Designing a nanobody against an OB domain-containing protein

The target, an OB domain-containing protein from Actinomycetes: MTDDDATTPLPLVRVREVLDGDVPDGTHVVAHGTLEDVTVKTNQQTGQWAMGRLVDGNDSIDFWMFPRAFARTGRSCVETAGPIAATACVSGPPERTALIINSIERIEPHP

The starting nanobody, numbered sequentially along its chain: EVQLVESGGGLVQPGGSLRLSCAASGGTFSSGIMGWFRQAPGKEREFVAAIDVRDGDPAYADSVKGRFTISADNSKNTAYLQMNSLKPEDTAVYYCAKIYGMTSPDWGQGTLVTVSS

Folding the sequences together gives this model.
């Protein structure tokens, strides 16, 4: 019943799994957590972008959210506290890894 | 380990242009973040630009106000910084960086840009 081959679409991962090196550099994932220590930067030509931490329980990982991702969904999720789901790419070796967030959305249990 | 080699710095008059290059080797270039920082005499190193090398989405410090363009060529493992309308205050050593989260980047040795009459 369980299918674990390489054709599986975006895996849901824990931040701890990424930090432990269980998710290869360059892998696209979904990760759940809350955003903390968020710094929003502004460039008047390209718009806003952000950096901060994605927190999953007692684990946290740095993230980057470049201008296209920020404009799409990032602003509202950055400004409103609460659980989010991030679609992201894992970047870097385990001890220096980060998530490059492509999109985020609030986790809403009531569809 | 990622090794970064900058080139393209030099002396240029105000209003001129330069293109900096950063060749990366010894690591994965096809994903992650490449960036440029600069350090003027007597000042701390400051962020200039970064690019998500996978999709080419760039972020810039407001101080460059659209005068600079960062780009990446994954087939050559090279990042670029096109600098136009240069001003004397752009004089600095420019450092290429491979950026990982908020921890210290891997740095190149730097290339000097002098904007002067």
């Amino acid at each position: 019943m369980t299918d674990d081959d390489a054709t599986t679409p975006l895996p849901l991962v824990r931040v701890r799994e990424v930090l432990d090196g269980d998710v290869p550099d360059g892998t696209h994932v979904v990760a759940h957590g809350t955003l903390e220590d968020v710094t929003v930067k502004t460039n008047q030509q390209t718009g806003q972008w952000a950096m901060g931490r994605l927190v999953d329980g007692n684990d946290s990982i740095d993230f980057w959210m470049f201008p296209r991702a920020f404009a799409r969904t990032g602003r509202s999720c950055v400004e409103t506290a609460g659980p989010i789901a991030a679609t992201a790419c894992v970047s870097g070796p385990p001890e220096r890894t980060a998530l490059i967030i492509n999109s985020i959305e609030r986790i809403e249990p009531h569809p | 380990e990622v090794q970064l080699v900058e080139s393209g710095g030099g002396l240029v008059q105000p209003g001129g242009s330069l293109r900096l290059s950063c060749a990366a080797s010894g690591g994965t270039f096809s994903s992650g973040i490449m960036g440029w920082f600069r350090q003027a005499p007597g000042k701390e190193r400051e962020f200039v630009a970064a690019i998500d090398v996978r999709d080419g989405d760039p972020a810039y410090a407001d101080s460059v106000k659209g005068r600079f363009t960062i780009s990446a060529d994954n087939s050559k493992n090279t990042a670029y910084l096109q600098m136009n309308s240069l001003k004397p205050e752009d004089t600095a050593v420019y450092y290429c960086a491979k950026i990982y989260g908020m921890t210290s980047p891997d740095w190149g040795q730097g290339t000097l840009v002098t904007v002067s009459s």

All structures and outcomes here were predicted computationally, and none was tested by experiment.

1. It was through D57F+G101Y that the binder was modified, and its predicted affinity fell sharply. In CDR2, D57 had lain against target F66 and R68 and hydrogen-bonded to the R68 backbone, while G101 in CDR3 had only grazed the target. The variant could not be placed reliably, so its contacts were unknown. Two added rings may have crowded the interface, and the starting design was retained.

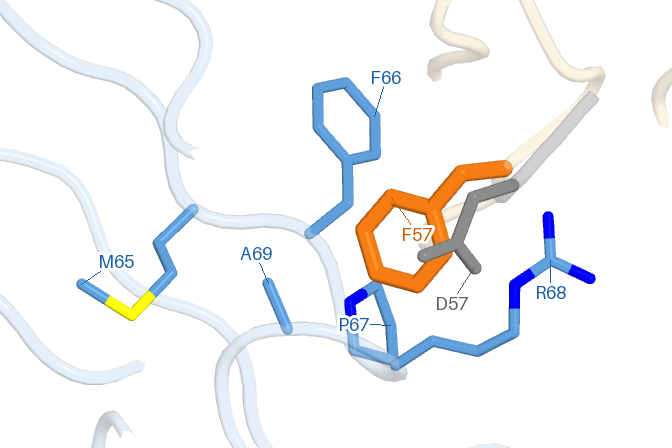
D57F near target F66, P67 and R68, with the variant laid onto the earlier design's pose, the old side chain gray, the new one orange and target residues blue. In every panel, a dashed line is a polar contact in that particular model; the text follows the consensus of the predictions, so the two can differ.

2. The complex formed by the target and the binder bearing I51Y+P58L was predicted to be far looser than with the starting design. Both CDR2 positions only brushed target F66, before and after, and CDR3 even gained contacts. The interface therefore did not explain the loss; the replacements may instead have disturbed the shape of CDR2.

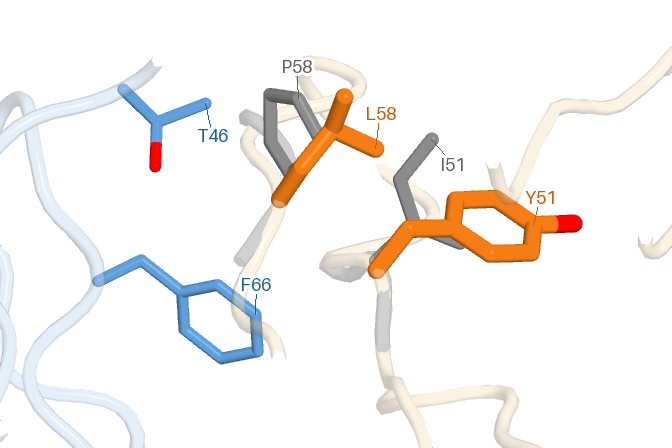
I51Y+P58L with target T46 and F66.

3. Here S31K+D55Y was examined, and predicted binding was diminished by it. K31 in CDR1 rested against target G26, which serine had scarcely reached. In CDR2, Y55 hydrogen-bonded to target H28 but gave up the aspartate's salt bridge and backbone hydrogen bond to target R68. The new contacts may have been poor compensation for that attachment, and the pair was dropped.

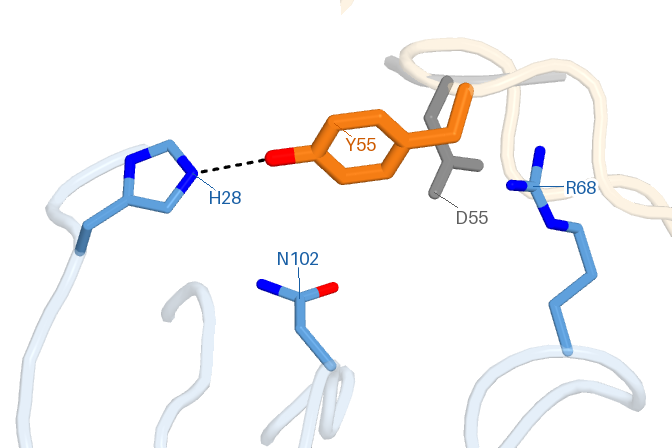
D55Y with target H28, R68 and N102.

4. Carrying Y100R+D106T, the binder was predicted to bind far worse than the starting design. In CDR3, Y100 had lain across target G92, P93 and R96, and D106 had formed a salt bridge with that same arginine. No dependable pose emerged for the variant. Adding a positive charge and removing a negative one beside target R96 plausibly made this loop unwelcoming.

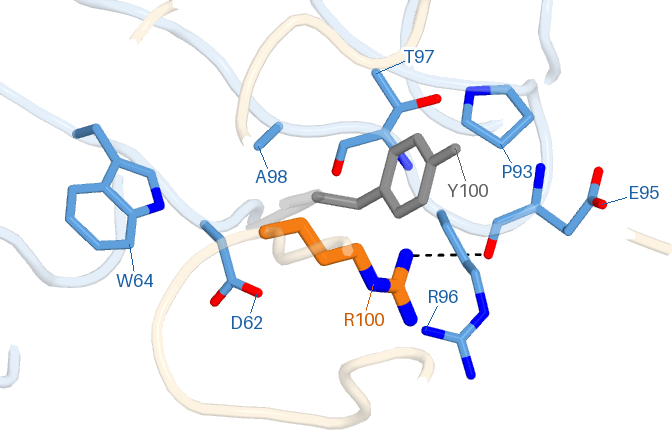
Y100R with target W64, P93, E95 and R96.

5. S31H+M102F in the binder was expected to raise affinity, and the variant became the best design so far. Where serine had made little contact, H31 hydrogen-bonded to target D25 and the G26 backbone and reached C89. F102 kept the methionine's contacts with target M51 and D62 and added G52 and W64. The backbone of binder Y100 also gained a hydrogen bond to target W64. Both rings appeared to fill unused space, although their contributions could not be separated.

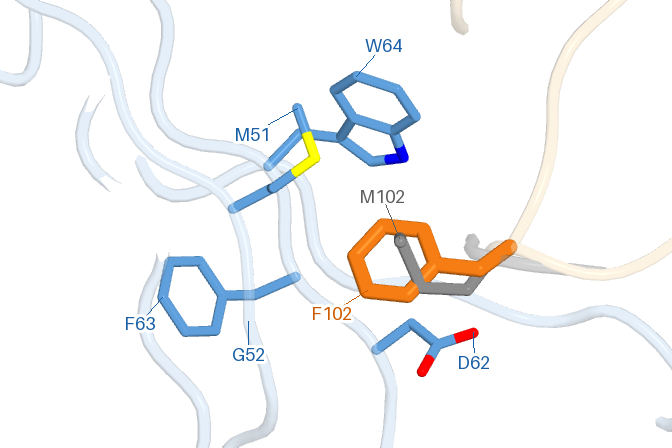
M102F with target M51, G52, D62 and W64.

6. I99L+Y100Q weakened predicted binding relative to the best design so far. In CDR3, L99 lay against target W64 just as isoleucine had. Q100 kept the backbone hydrogen bond to that tryptophan and still touched target G92, but lost P93 and R96. A flexible amide probably covered this loop less well than a broad aromatic ring, though the leucine may also have mattered.

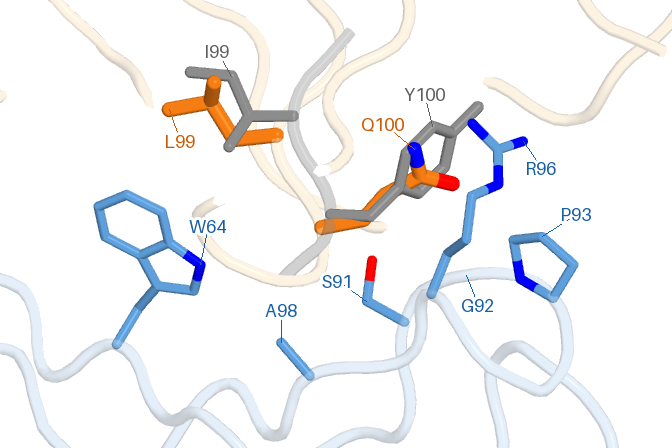
I99L+Y100Q with target W64, G92, P93 and R96.

7. With D57V+S104L the binder was modified again, and its computed affinity fell. V57 lost the hydrogen bond to the target R68 backbone and traded contact with target F66 for T46. L104 in CDR3 kept its backbone hydrogen bond to target R96 and added packing there, while binder H31 slipped away from target C89. Either replacement could have been responsible, and neither was kept.

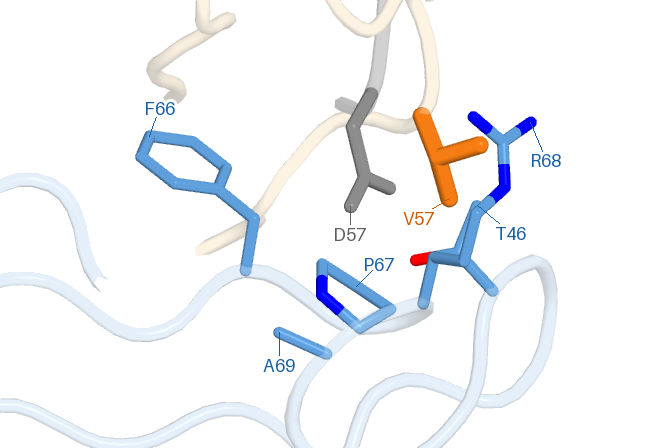
D57V with target T46, F66, P67 and R68.

8. The complex bearing D57V+G101D was predicted to be about as tight as with the best design so far, which stayed in place. V57 again lacked the aspartate's hydrogen bond but this time stayed against target F66. D101 packed against target D62 and R96, despite sharing the charge of D62. Either valine was tolerable, pointing to L104 as the problem in round 7, or the added packing at position 101 offset its cost.

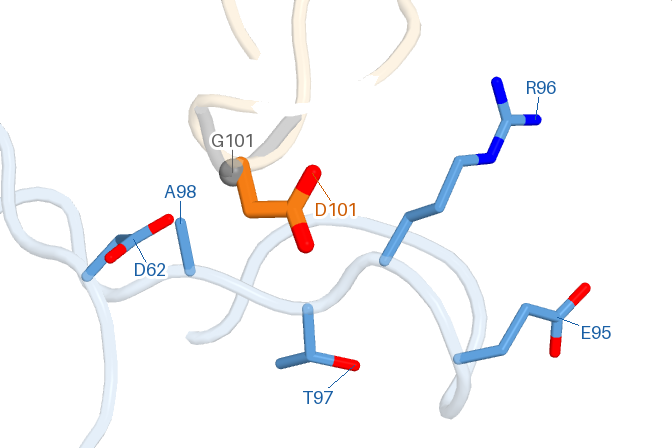
G101D with target D62 and R96.

9. Here I51Y+D57W was examined, and modelled binding was greatly diminished. Y51 still only skimmed target F66. W57 touched target P67 and R68 but lost F66 and the hydrogen bond to the R68 backbone; binder D55 lost its backbone hydrogen bond to R68 too. Tryptophan may have been too bulky here, but I51Y had also accompanied the large loss in round 2, so the cause remained open.

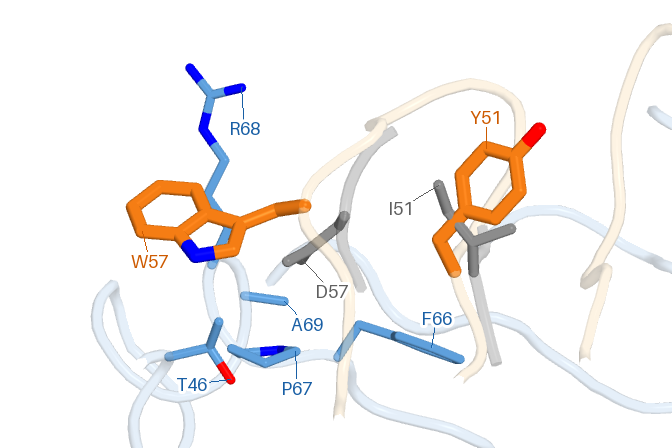
I51Y+D57W with target F66, P67 and R68.

10. Carrying H31D+F102M, the binder was expected to bind far worse than the best design so far. D31 lost the histidine's hydrogen bonds and packing and placed a negative charge near target D25. Restoring methionine gave up target G52 and W64, and binder Y100 lost its backbone hydrogen bond to W64. Undoing the gains of round 5 while adding repulsion was a likely explanation.

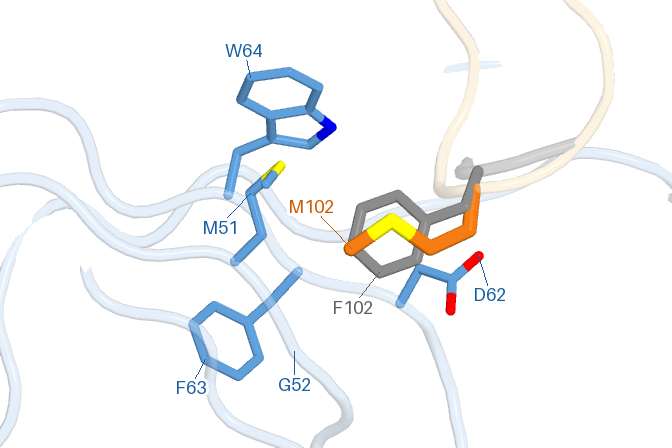
F102M with target M51, G52, D62 and W64.

11. Y100Q+S104T in the binder was expected to lower affinity substantially. Q100 reached target G92, P93 and R96 this time, but its backbone no longer hydrogen-bonded to target W64. T104 bonded to target R96 as serine had, and binder H31 lost target C89. These modest changes did not fully explain so large a drop, although they suggested that touching the same residues did not make glutamine equivalent to tyrosine.

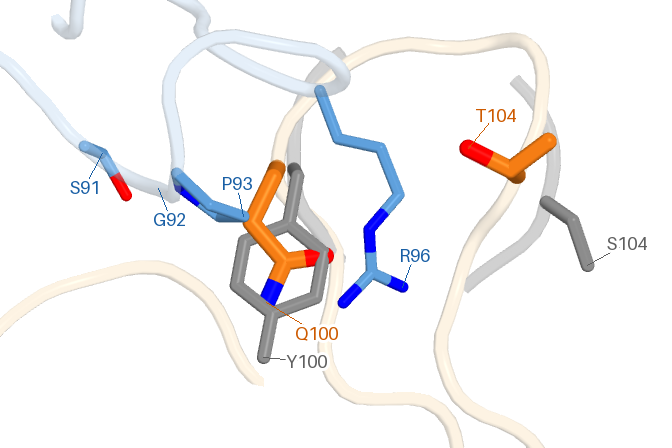
Y100Q+S104T with target G92, P93 and R96.

12. G32L+G56A weakened predicted binding. G32 in CDR1 had lightly touched target S91 and I100, whereas L32 made no lasting contact. A56 in CDR2 gained a backbone hydrogen bond to target R68, but binder H31 lost its hydrogen bonds to target D25 and G26. Glycine allows backbone shapes that other residues resist, and at position 32 it may have helped position the neighboring histidine.

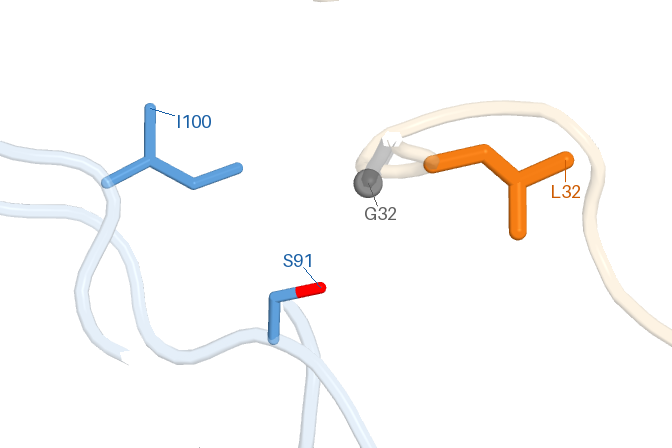
G32L with target S91 and I100.

13. It was through D55R+P105A that the binder was next modified, and its predicted affinity rose, making this the best design so far. R55 gave up the salt bridge to target R68 and approached the positive R72, yet kept the backbone hydrogen bond to R68 and gained packing against target N102. The salt bridge was thus dispensable in this setting. In CDR3, A105 made a backbone hydrogen bond to target R96, which proline had hardly touched. Binder G101 and S104 lost their backbone bonds to R96, but S104 bonded through its side chain instead. Removing the rigid proline may have allowed this rearrangement.

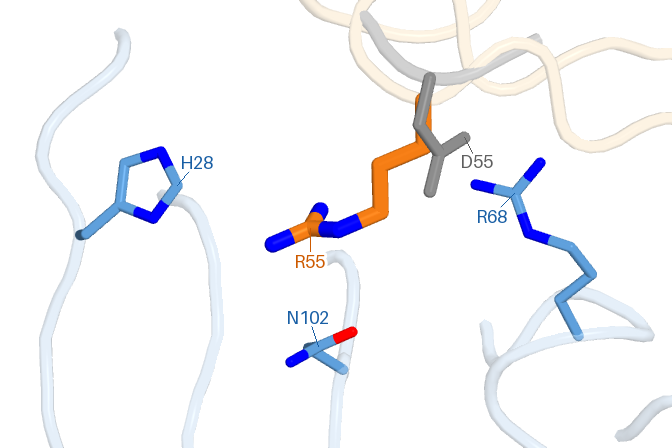
D55R with target H28, R68 and N102.

14. The complex bearing D52N+Y100K was predicted to be much looser than with the best design so far. D52 in CDR2 had rested against target F66, and Y100 had covered target G92, P93 and R96. The variant's placement was too uncertain to show new contacts. As in round 4, losing the ring and adding positive charge near target R96 was a plausible cause, though N52 could have contributed.

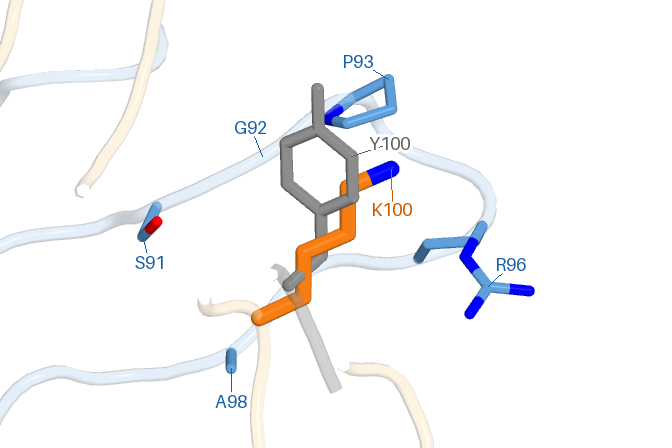
Y100K with target G92, P93 and R96.

15. Here G101T+F102R was examined. Predicted binding was enhanced, and both replacements entered the best design so far. T101 packed against target D62 and R96, which glycine had only brushed. R102 preserved the phenylalanine's contacts, added a salt bridge to target D62 and hydrogen-bonded to the target D37 backbone, despite also lying against the positive R53. Arginine seemed to suit this site by combining a long stem for packing with a charged tip, though the threonine may have shared in the gain.

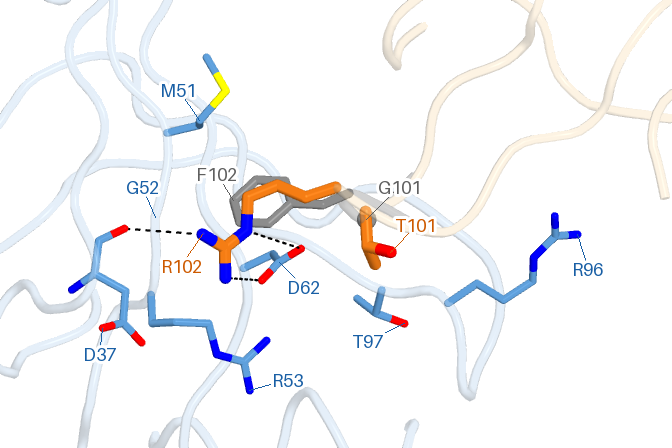
G101T+F102R with target D37, M51, R53, D62 and R96.

16. Carrying Y100G+S104T, the binder was predicted to bind worse than the best design so far. G100 retained the backbone hydrogen bond to target W64 but had no side chain to cover target G92, P93 and R96. T104 packed against R96 in place of the serine's hydrogen bond. Both changes probably loosened the hold on this loop, and the pair was dropped.

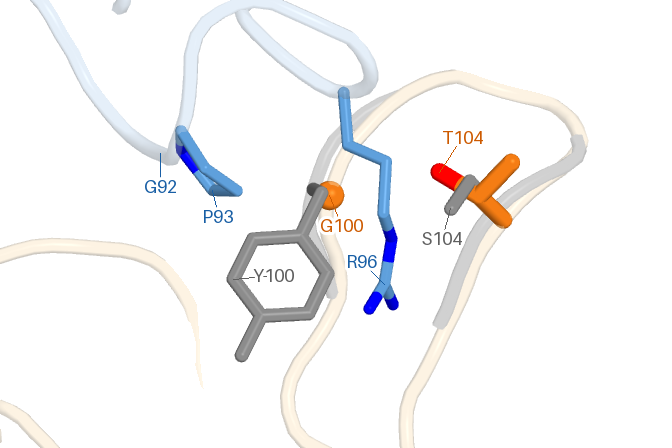
Y100G+S104T with target G92, P93 and R96.

17. G32F+D57M in the binder was expected to lower affinity greatly. F32 made only glancing contact, and binder H31 lost its hydrogen bonds to target D25 and G26, as in round 12. M57 touched target F66 and R68 but lost P67 and the aspartate's hydrogen bonds to the R68 and A69 backbone. Binder R55 also lost its backbone bond to target R68, so both CDR1 and CDR2 appeared less well anchored.

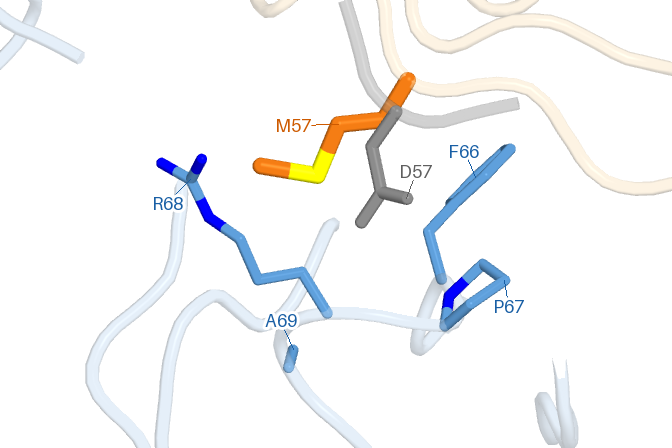
D57M with target F66, P67, R68 and A69.

The best design overall came from round 15 and carried S31H+D55R+G101T+M102R+P105A. It had a confidently modelled interface and was predicted to bind far better than the starting nanobody.

Its sequence: EVQLVESGGGLVQPGGSLRLSCAASGGTFSHGIMGWFRQAPGKEREFVAAIDVRRGDPAYADSVKGRFTISADNSKNTAYLQMNSLKPEDTAVYYCAKIYTRTSADWGQGTLVTVSS

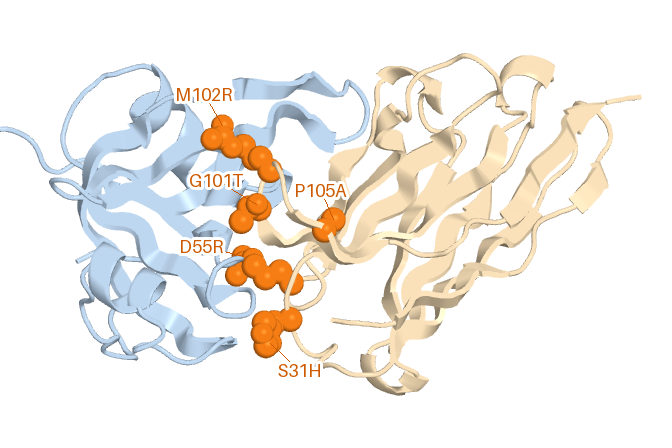
The whole final complex, with the target pale blue, the binder pale orange and side chains that differ from the start as orange spheres.

Because replacements came in pairs, preferences at single positions remained inferences. The predictions favored a binder that covered target W64 and F66 with nonpolar side chains, here I33 and I99, and met target W49 with framework F47. Around that core they favored histidine at binder position 31 for target D25 and G26, an aromatic tyrosine at 100 for target G92, P93 and R96, and a long side chain at 102, preferably arginine, for target M51, W64 and D62. Binder T101, S104, A105 and D106 surrounded target R96 with packing, hydrogen bonds and a salt bridge. In CDR2, binder R54 hydrogen-bonded to target G26 and H28, position 55 accepted arginine, and the small, polar D57 suited the backbone of target R68 and A69, although valine was tolerated once.

The predictions disfavored designs that replaced binder Y100, especially with a positive residue, or placed an acid at 31 beside target D25. They also disfavored those with bulky side chains at binder position 32 or 57, tyrosine at 51, or a branched side chain at 104.